The starting design is an antibody Fv modelled against a DUF4926 domain-containing protein from Xanthomonadaceae, gripping it mainly through the heavy-chain loops and CDR-L2. All structures and binding effects here are computed estimates that only experiments could confirm.

Target sequence: MSAIRELDVVRVISLEGMRCGLEERYARAPRIGDIAAVVMLLRAPKHADGYLCECVAEDGATCWLATFPRGSIEAVVATP

Starting Fv: VH: QVQLQQSGTELKKPGASVKISCKATGYNFRMAFIEWIKQRPGHGLEWIGEIFAGDGDTNYNENFKGKATFTANTSSNTVYMQLSSLTSEDSAVYYCARKLGEYSPDYWGQGTLVTVSA VL: DIVMTQSQKFMSTSVGDRVSVTCKASQNIGGYYAWYQEKPGQSPKTLIYSYNYLKSGVPDRFTGSASGTDFTLTITNVQSEDLAEYFCQQNYSHPYTFGGGTKLEIK

The predicted pose of the binder on its target:
Amino acid sequence: MSAIRELDVVRVISLEGMRCGLEERYARAPRIGDIAAVVMLLRAPKHADGYLCECVAEDGATCWLATFPRGSIEAVVATP
Amino acid sequence: QVQLQQSGTELKKPGASVKISCKATGYNFRMAFIEWIKQRPGHGLEWIGEIFAGDGDTNYNENFKGKATFTANTSSNTVYMQLSSLTSEDSAVYYCARKLGEYSPDYWGQGTLVTVSA
Amino acid sequence: DIVMTQSQKFMSTSVGDRVSVTCKASQNIGGYYAWYQEKPGQSPKTLIYSYNYLKSGVPDRFTGSASGTDFTLTITNVQSEDLAEYFCQQNYSHPYTFGGGTKLEIK
């Protein structure tokens, strides 16, 4: 599986294991298919990595900020 | 890369006020809290409060209500803290720090020394 | 207010050792805490944040752990550059509060 790094663009493919600690502050909850940027890698010894992701609405407003496990996101591949 | 750049050293007299800036770069300014922390020798670290840059919402430590006031300017990606009615007890290093989501602060500014003396 | 207590104000160790800095919360705070390192003449640096996550760029010889309200920062293979003061903080409930600090000396 390709490594996902900070600033990578990802697509949400599952809501399993998702955490959103400040959900009332955001415009909406995450949805499958959302495009987001990874803004923080969350690593601990003997723990699976977590990915704090940011989704911004088309008008520039923040739609949500939430943490996903690796299996709930996929990298958006750049087209040549 | 994430960077918080604070304004420089301030020398003030008792009764004056001071405004400290914290300019954020390298991330979406509107998505994060900026927290303010006071450090005095022998007194450790003390949380002053926080501002959510996206909407300007603030939370203050009760010990600093009336002393500290936070504002944010989204055009310049800058948060300000004003300290009013300065006394010698306000002499300290003041830090801004970014808090993203539910997680503890991860990036700190370089600190701003404020000295209050007659 | 939630009190964060670091009972050891000073600790001494040697290069290559394993050392643990402890912190106790006055109530359950879940995973909402952090560890900071402050080297002489420098601003604080985040080592460990909420849920024991290691800040990017921090060596993995730094680990956080928790048991109930007892929190531990463990440094393995201590290096001379680990000379610093270490603070815990809770961000569970306002006002957020810090431990009093533990100064680590390297012999």

Antibody residues carry the prefix H: or L: for the heavy or light chain and are numbered sequentially along it. Residues without a prefix belong to the target.

In CDR-H3, H:L100 and H:Y103 cover a hydrophobic patch formed by V39, M40, L42, L52 and L65. Nearby, R19 forms a salt bridge with H:E102 and hydrogen bonds with H:Y103 and L:Y51. CDR-H2 holds R25, CDR-H1 rests against E54, and CDR-L2 lies along L42 to A44. Each round makes substitutions in the template, meaning the best design so far.

Round 1 tries L:Y51R+L:Y53G, which is predicted to weaken binding greatly. In the template, L:Y51 lies against R19 and hydrogen-bonds to it, while L:Y53 covers L42, R43 and A44. The variant has no reliable pose, but arginine would bring positive charge toward R19, and glycine leaves no side chain for packing.

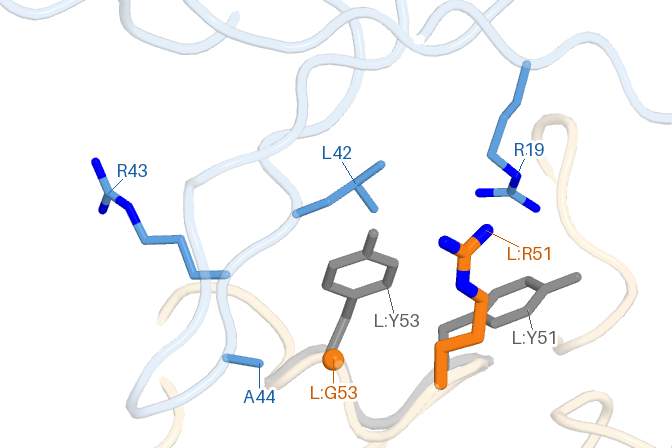
L:Y51R+L:Y53G overlaid on the template's pose near R19, L42, R43 and A44, with old side chains gray, new ones orange and target residues blue. In every panel, a dashed line is a polar contact in that particular model; some don't hold up in repeat predictions, and the text doesn't count them.

Round 2 makes L:Y51D+L:Y53V at the same CDR-L2 positions, and predicted affinity falls sharply. Aspartate could in principle pair with R19, and valine is hydrophobic, yet no dependable binding mode emerges. One or both positions probably need the reach and broad face of a tyrosine.

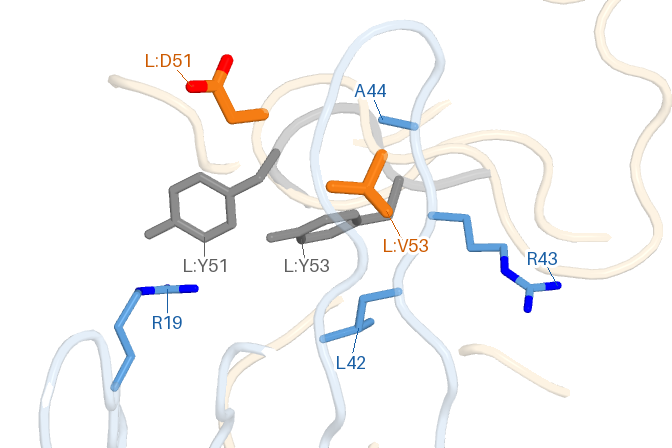
L:Y51D+L:Y53V overlaid on the template's pose beside R19, L42, R43 and A44.

In round 3, H:M31L+L:L54R is predicted to diminish binding. H:M31 in CDR-H1 touches E54, T62 and L65, and L:L54 in CDR-L2 shares a backbone hydrogen bond with R43. Arginine could keep that bond but might be repelled by R43. The variant's placement is uncertain, so neither substitution can be singled out.

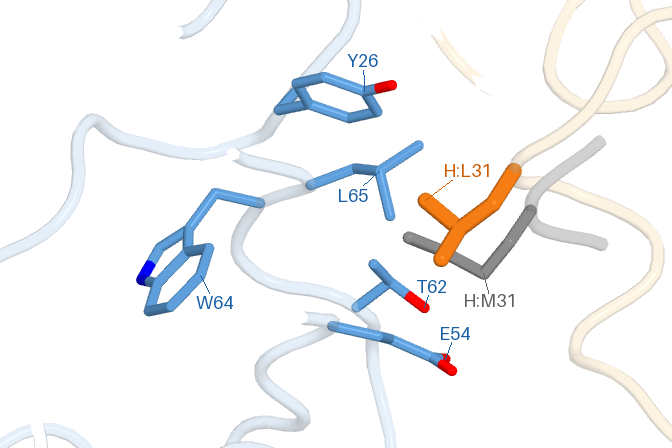
H:M31L among Y26, E54, T62, W64 and L65.

Round 4 introduces H:F52Y+H:L100F, and predicted affinity falls. H:F52 in CDR-H2 lies against R25, while H:L100 nestles among V39, M40, L52 and L65. A rigid ring may fit that patch less well than leucine, or the added hydroxyl may disturb the R25 site. The modelled complex is too uncertain to say which.

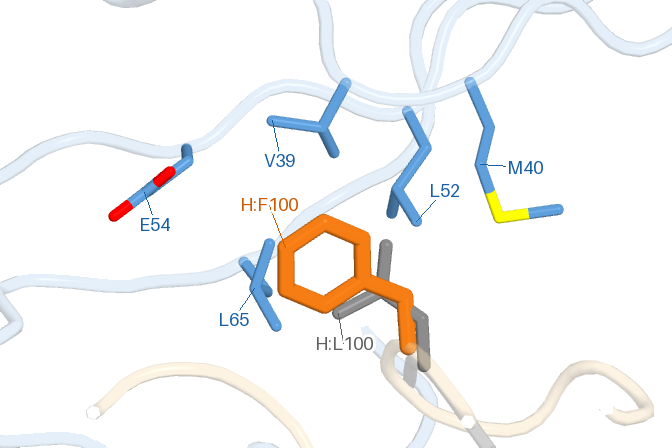
H:L100F with V39, M40, L52, E54 and L65.

Round 5 tests H:E102D+L:N52G, a pair predicted to strengthen binding. The shorter acid in CDR-H3 keeps the salt bridge to R19 and now touches L22 as well as G21, perhaps by sitting more snugly. The CDR-L2 position only grazes R43 and A44 before and after, though glycine could relax the loop. CDR-H1 gains contacts with Y26, G60 and A61, while H:M31 and H:L100 leave L65. Both substitutions enter the template.

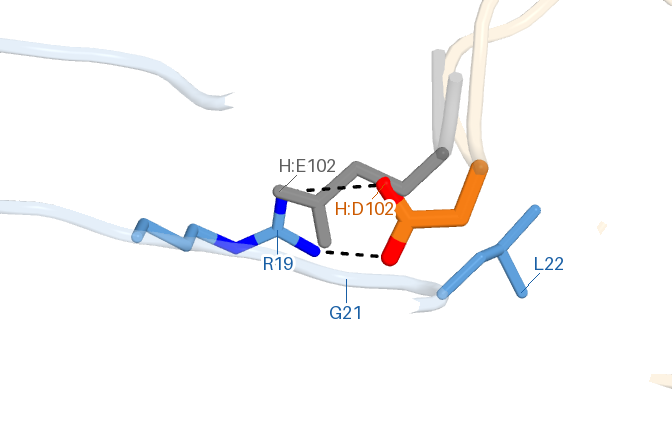
H:E102D beside R19, G21 and L22.

With H:D57E+L:Y32L in round 6, predicted affinity falls. The longer acid in CDR-H2 still pairs with R25, but leucine in CDR-L1 cannot make the hydrogen bond that L:Y32 offers R19. H:D102 also slips off G21 and L22, so the cost seems to arise around R19.

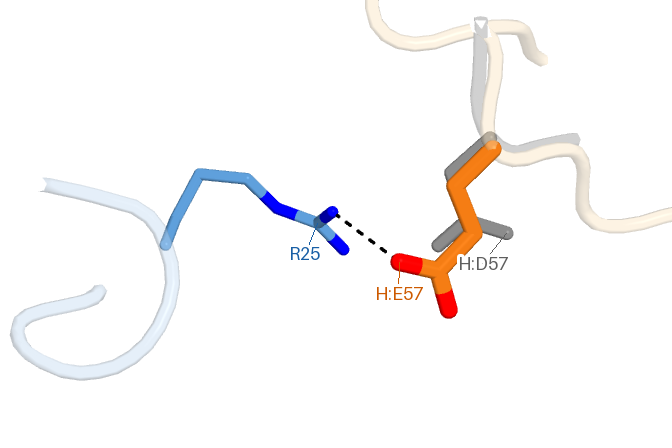
H:D57E next to R25.

Round 7 brings H:F33H+H:D102S, which is predicted to diminish binding severely. H:F33 in CDR-H1 rests on L22 and R25, and histidine offers a smaller, more polar ring. Serine removes the charge with which H:D102 holds R19. Either loss could matter, and the variant cannot be placed with confidence.

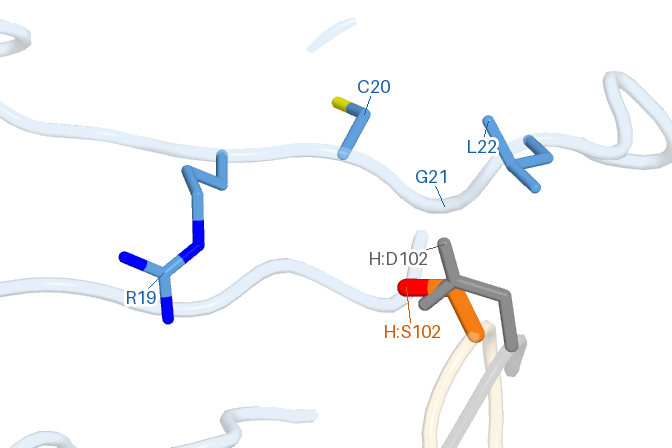
H:D102S with R19, C20, G21 and L22.

In round 8, H:N28M+H:Y103W is predicted to weaken binding substantially. H:N28 in CDR-H1 hydrogen-bonds to E54, T62 and the G60 backbone, a role methionine cannot fill. H:Y103 bonds to R19 and T67 while leaning on L42 and L52. No reliable pose is available, but tryptophan's extra bulk and missing hydroxyl plausibly suit this mixed site poorly.

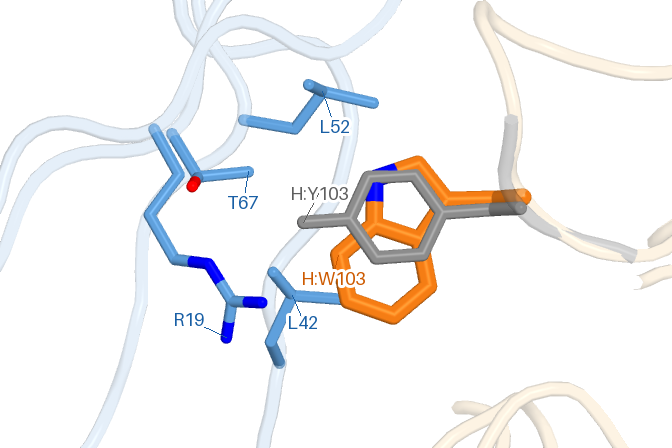
H:Y103W among R19, L42, L52 and T67.

Round 9 combines H:M31L+L:K55Q, and predicted affinity rises. Leucine keeps methionine's contacts with V39 and E54, trades T62 for the nonpolar L65, and gives up a backbone hydrogen bond to Y26. Neither L:K55 nor L:Q55 in CDR-L2 steadily touches the target. Elsewhere, H:Y103 gains M40, L:Y53 gains H47 and L:D60 gains P45, while H:N28 releases E54 and G60.

The pair is carried forward. The same leucine appears in round 3 with the opposite result, which suggests that its partner or the surrounding template matters.

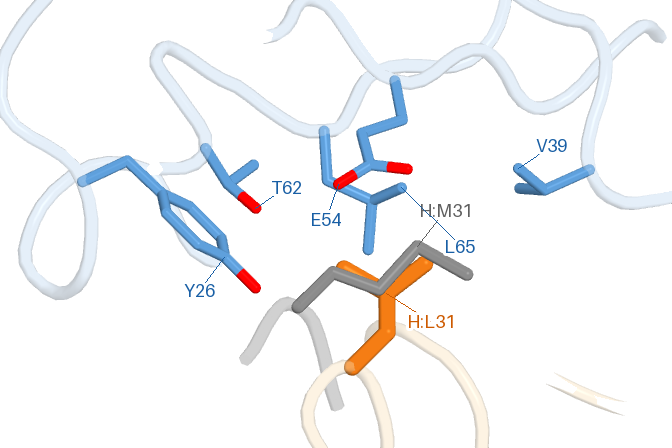
H:M31L with Y26, V39, E54, T62 and L65.

Round 10 applies H:L100V+L:Y53F, which is predicted to diminish binding greatly. Valine shortens the side chain that reaches M40 and L52, and phenylalanine strips the hydroxyl from the ring covering L42, R43 and H47. Without a trustworthy pose the cause stays open, but even conservative substitutions can be costly at closely packed positions.

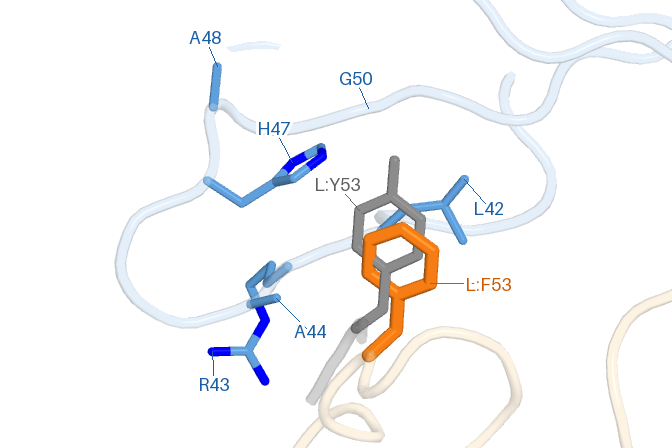
L:Y53F near L42, R43, A44, H47, A48 and G50.

For H:L31K+L:Y53L in round 11, predicted affinity falls steeply. Lysine might pair with E54, but it would also put a charge beside V39 and L65. Leucine lacks the flat face that L:Y53 presents to L42, R43 and H47. Both explanations rest on the template, since the variant's binding mode is unresolved.

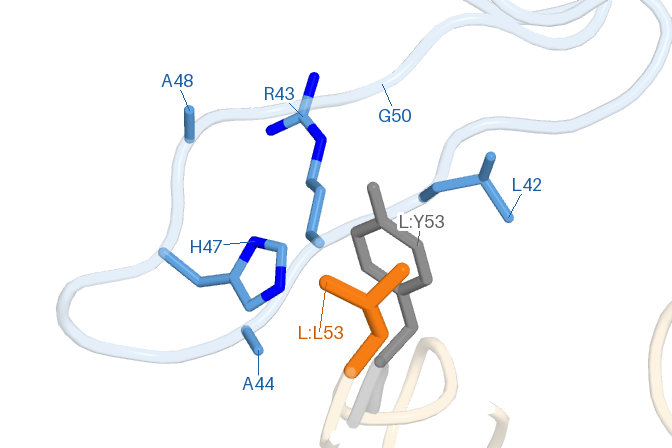
L:Y53L overlaid on the template's pose near L42, R43, A44 and H47.

Round 12 tries H:F33H+H:D102A, and the pair is predicted to weaken binding markedly. Histidine only brushes E23 and R25, where phenylalanine rests on R25. Alanine keeps G21 but loses L22 and the R19 salt bridge. H:Y103 also loses its bond to R19 and its packing against M40 and L52. Together with round 7, this suggests that the acid helps organize CDR-H3, although H:F33H accompanies both tests.

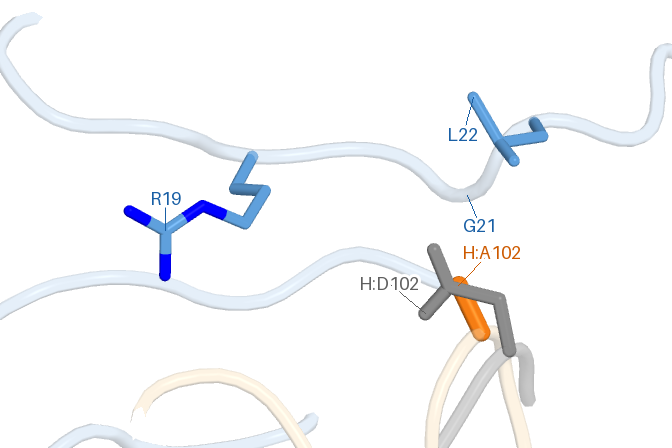
H:D102A beside R19, G21 and L22.

In round 13, L:G31N+L:Y49L is predicted to boost binding. The CDR-L1 position makes no lasting target contact in either form, and the framework leucine merely skims L42, which the tyrosine presses against. The gains appear elsewhere: L:Y53 extends onto A44 and G50, and the L:V58 backbone bonds to R43, though L:D60 leaves P45. A smaller framework residue may let CDR-L2 settle closer, but its effect is not isolated. This variant becomes the template.

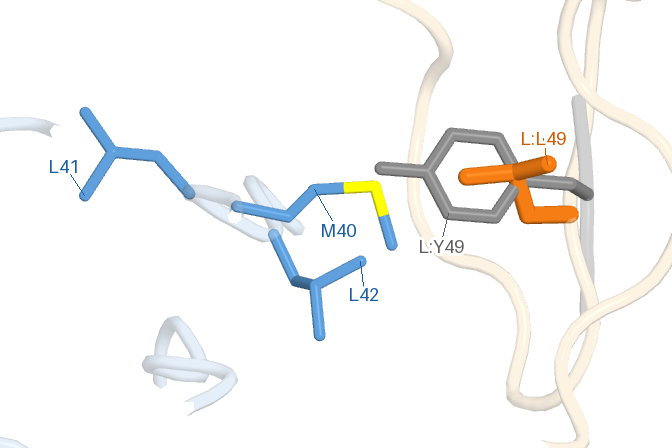
L:Y49L alongside M40, L41 and L42.

Round 14 makes H:G101Y+L:G52L, and predicted affinity falls a long way. The new CDR-H3 tyrosine hydrogen-bonds to the backbone from R19 to G21 and packs widely, including against L22, L52 and L65, while the CDR-L2 leucine only grazes the target. However, H:D102 loses G21 and L22, and H:L31 loses V39. The glycines, which hardly touch the target, may provide space or backbone shapes worth more than the added contacts.

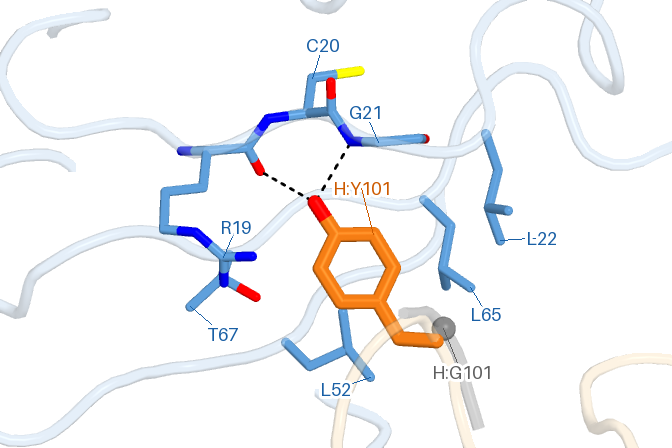
H:G101Y among R19, C20, G21, L22, L52, L65 and T67.

Round 15 tests H:D106W+L:Y32D, which is predicted to diminish binding sharply. H:D106 in CDR-H3 lightly touches M40, whereas tryptophan finds no steady partner. The CDR-L1 aspartate loses tyrosine's bond to R19, probably because it is too short despite its complementary charge. H:R30 gains a salt bridge to E54, but H:L100 and H:Y103 come away from L52.

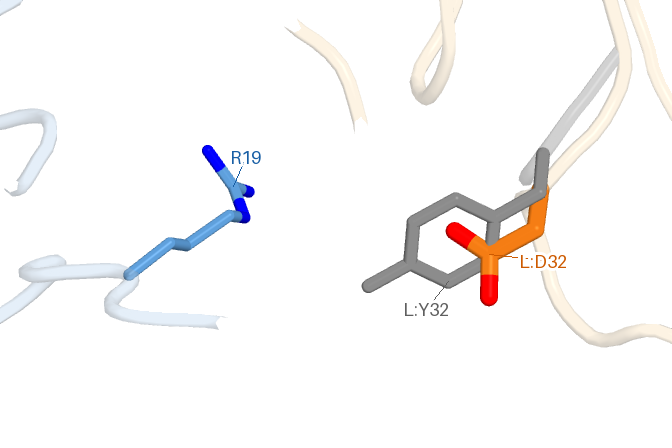
L:Y32D near R19.

In round 16, H:L31Y+L:Y51N is predicted to weaken binding considerably. Tyrosine makes only glancing contacts where leucine fits against V39, E54 and L65, suggesting that it is too large. Asparagine preserves the backbone hydrogen bond to H47 but loses the ring's packing against R19, and the bond from L:Y32 to R19 disappears too.

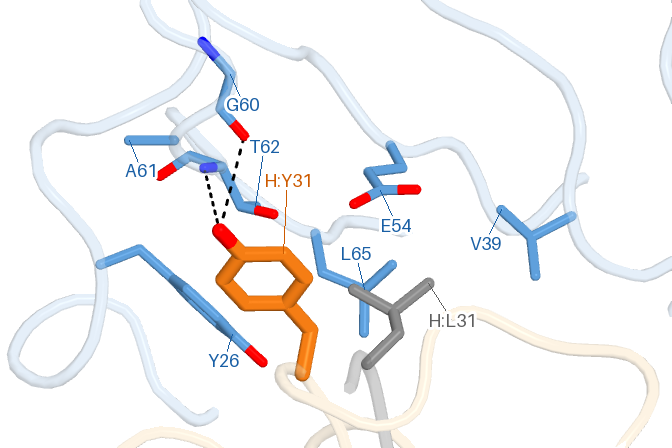
H:L31Y with Y26, V39, E54, T62 and L65.

Round 17 introduces H:D55G+H:Y103I, and predicted affinity falls. Glycine removes a CDR-H2 salt bridge to R25. Isoleucine retains only L42, giving up tyrosine's other packing and its hydrogen bonds to R19 and T67. H:D102 and L:Y32 lose contacts as well, as though the tyrosine supports its neighbors around R19.

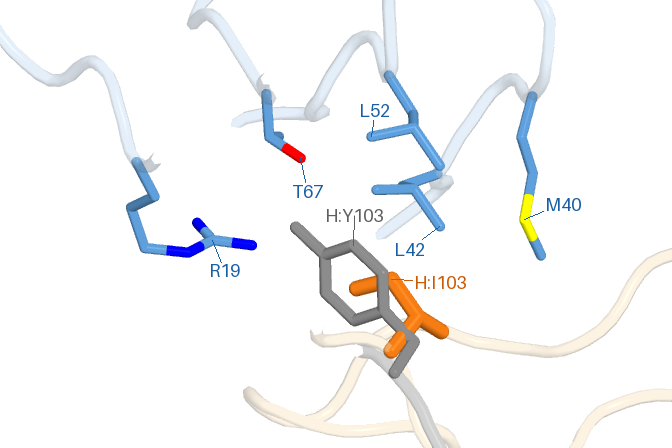
H:Y103I among R19, M40, L42, L52 and T67.

Round 18 pairs H:L31E+L:L49I, which is predicted to diminish binding. Glutamate loses V39 and L65 and sits close to E54, where like charges probably repel. The framework isoleucine, much like leucine, barely reaches the target, although L:Y51 loses its backbone bond to H47 and L:Y53 leaves A44. The template stays unchanged.

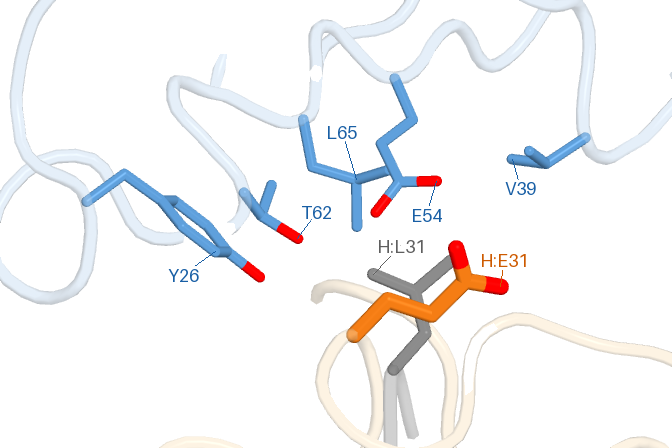
H:L31E with Y26, V39, E54, T62 and L65.

The best design is the round 13 template, carrying H:M31L+H:E102D+L:G31N+L:Y49L+L:N52G+L:K55Q. Its predicted affinity is far above that of the start, and its interface is modelled with confidence.

Final Fv: VH: QVQLQQSGTELKKPGASVKISCKATGYNFRLAFIEWIKQRPGHGLEWIGEIFAGDGDTNYNENFKGKATFTANTSSNTVYMQLSSLTSEDSAVYYCARKLGDYSPDYWGQGTLVTVSA VL: DIVMTQSQKFMSTSVGDRVSVTCKASQNIGNYYAWYQEKPGQSPKTLILSYGYLQSGVPDRFTGSASGTDFTLTITNVQSEDLAEYFCQQNYSHPYTFGGGTKLEIK

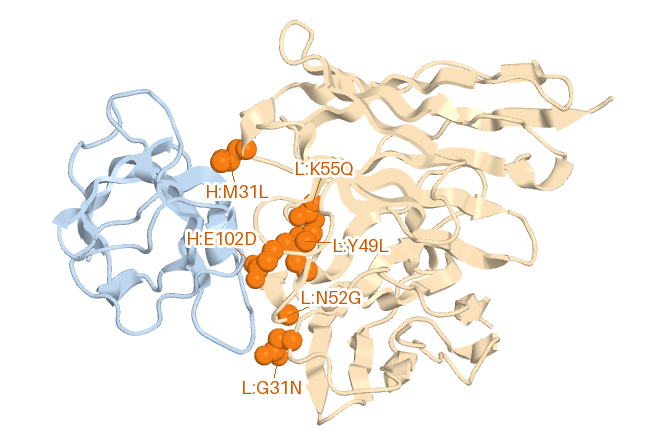
The final complex, with the target pale blue, the Fv pale orange and the side chains that differ from the start as orange spheres.

The predictions favor a binder that surrounds the target's R19 and R25 with acids and aromatic rings. R19 takes the short acid H:D102 together with H:Y103, L:Y32 and L:Y51, while R25 takes H:D55 and H:D57 with H:F33 and H:F52. The hydrophobic patch suits leucine, with H:L31 against V39 and L65 and H:L100 against M40 and L52, beside the ring of H:Y103. Along L42 to G50, the preferred arrangement is the tyrosine L:Y53, supported by backbone hydrogen bonds and an L:D60 salt bridge to R43.

The predictions disfavor replacing the interface tyrosines, removing the acids that meet the arginines, resizing H:L100, putting a charge or large ring in place of H:L31, and filling H:G101 and L:G52 with bulky side chains. Because the substitutions come in pairs, each of these preferences is an inference. The predicted gains come from modest adjustments that keep the central charges and rings in place.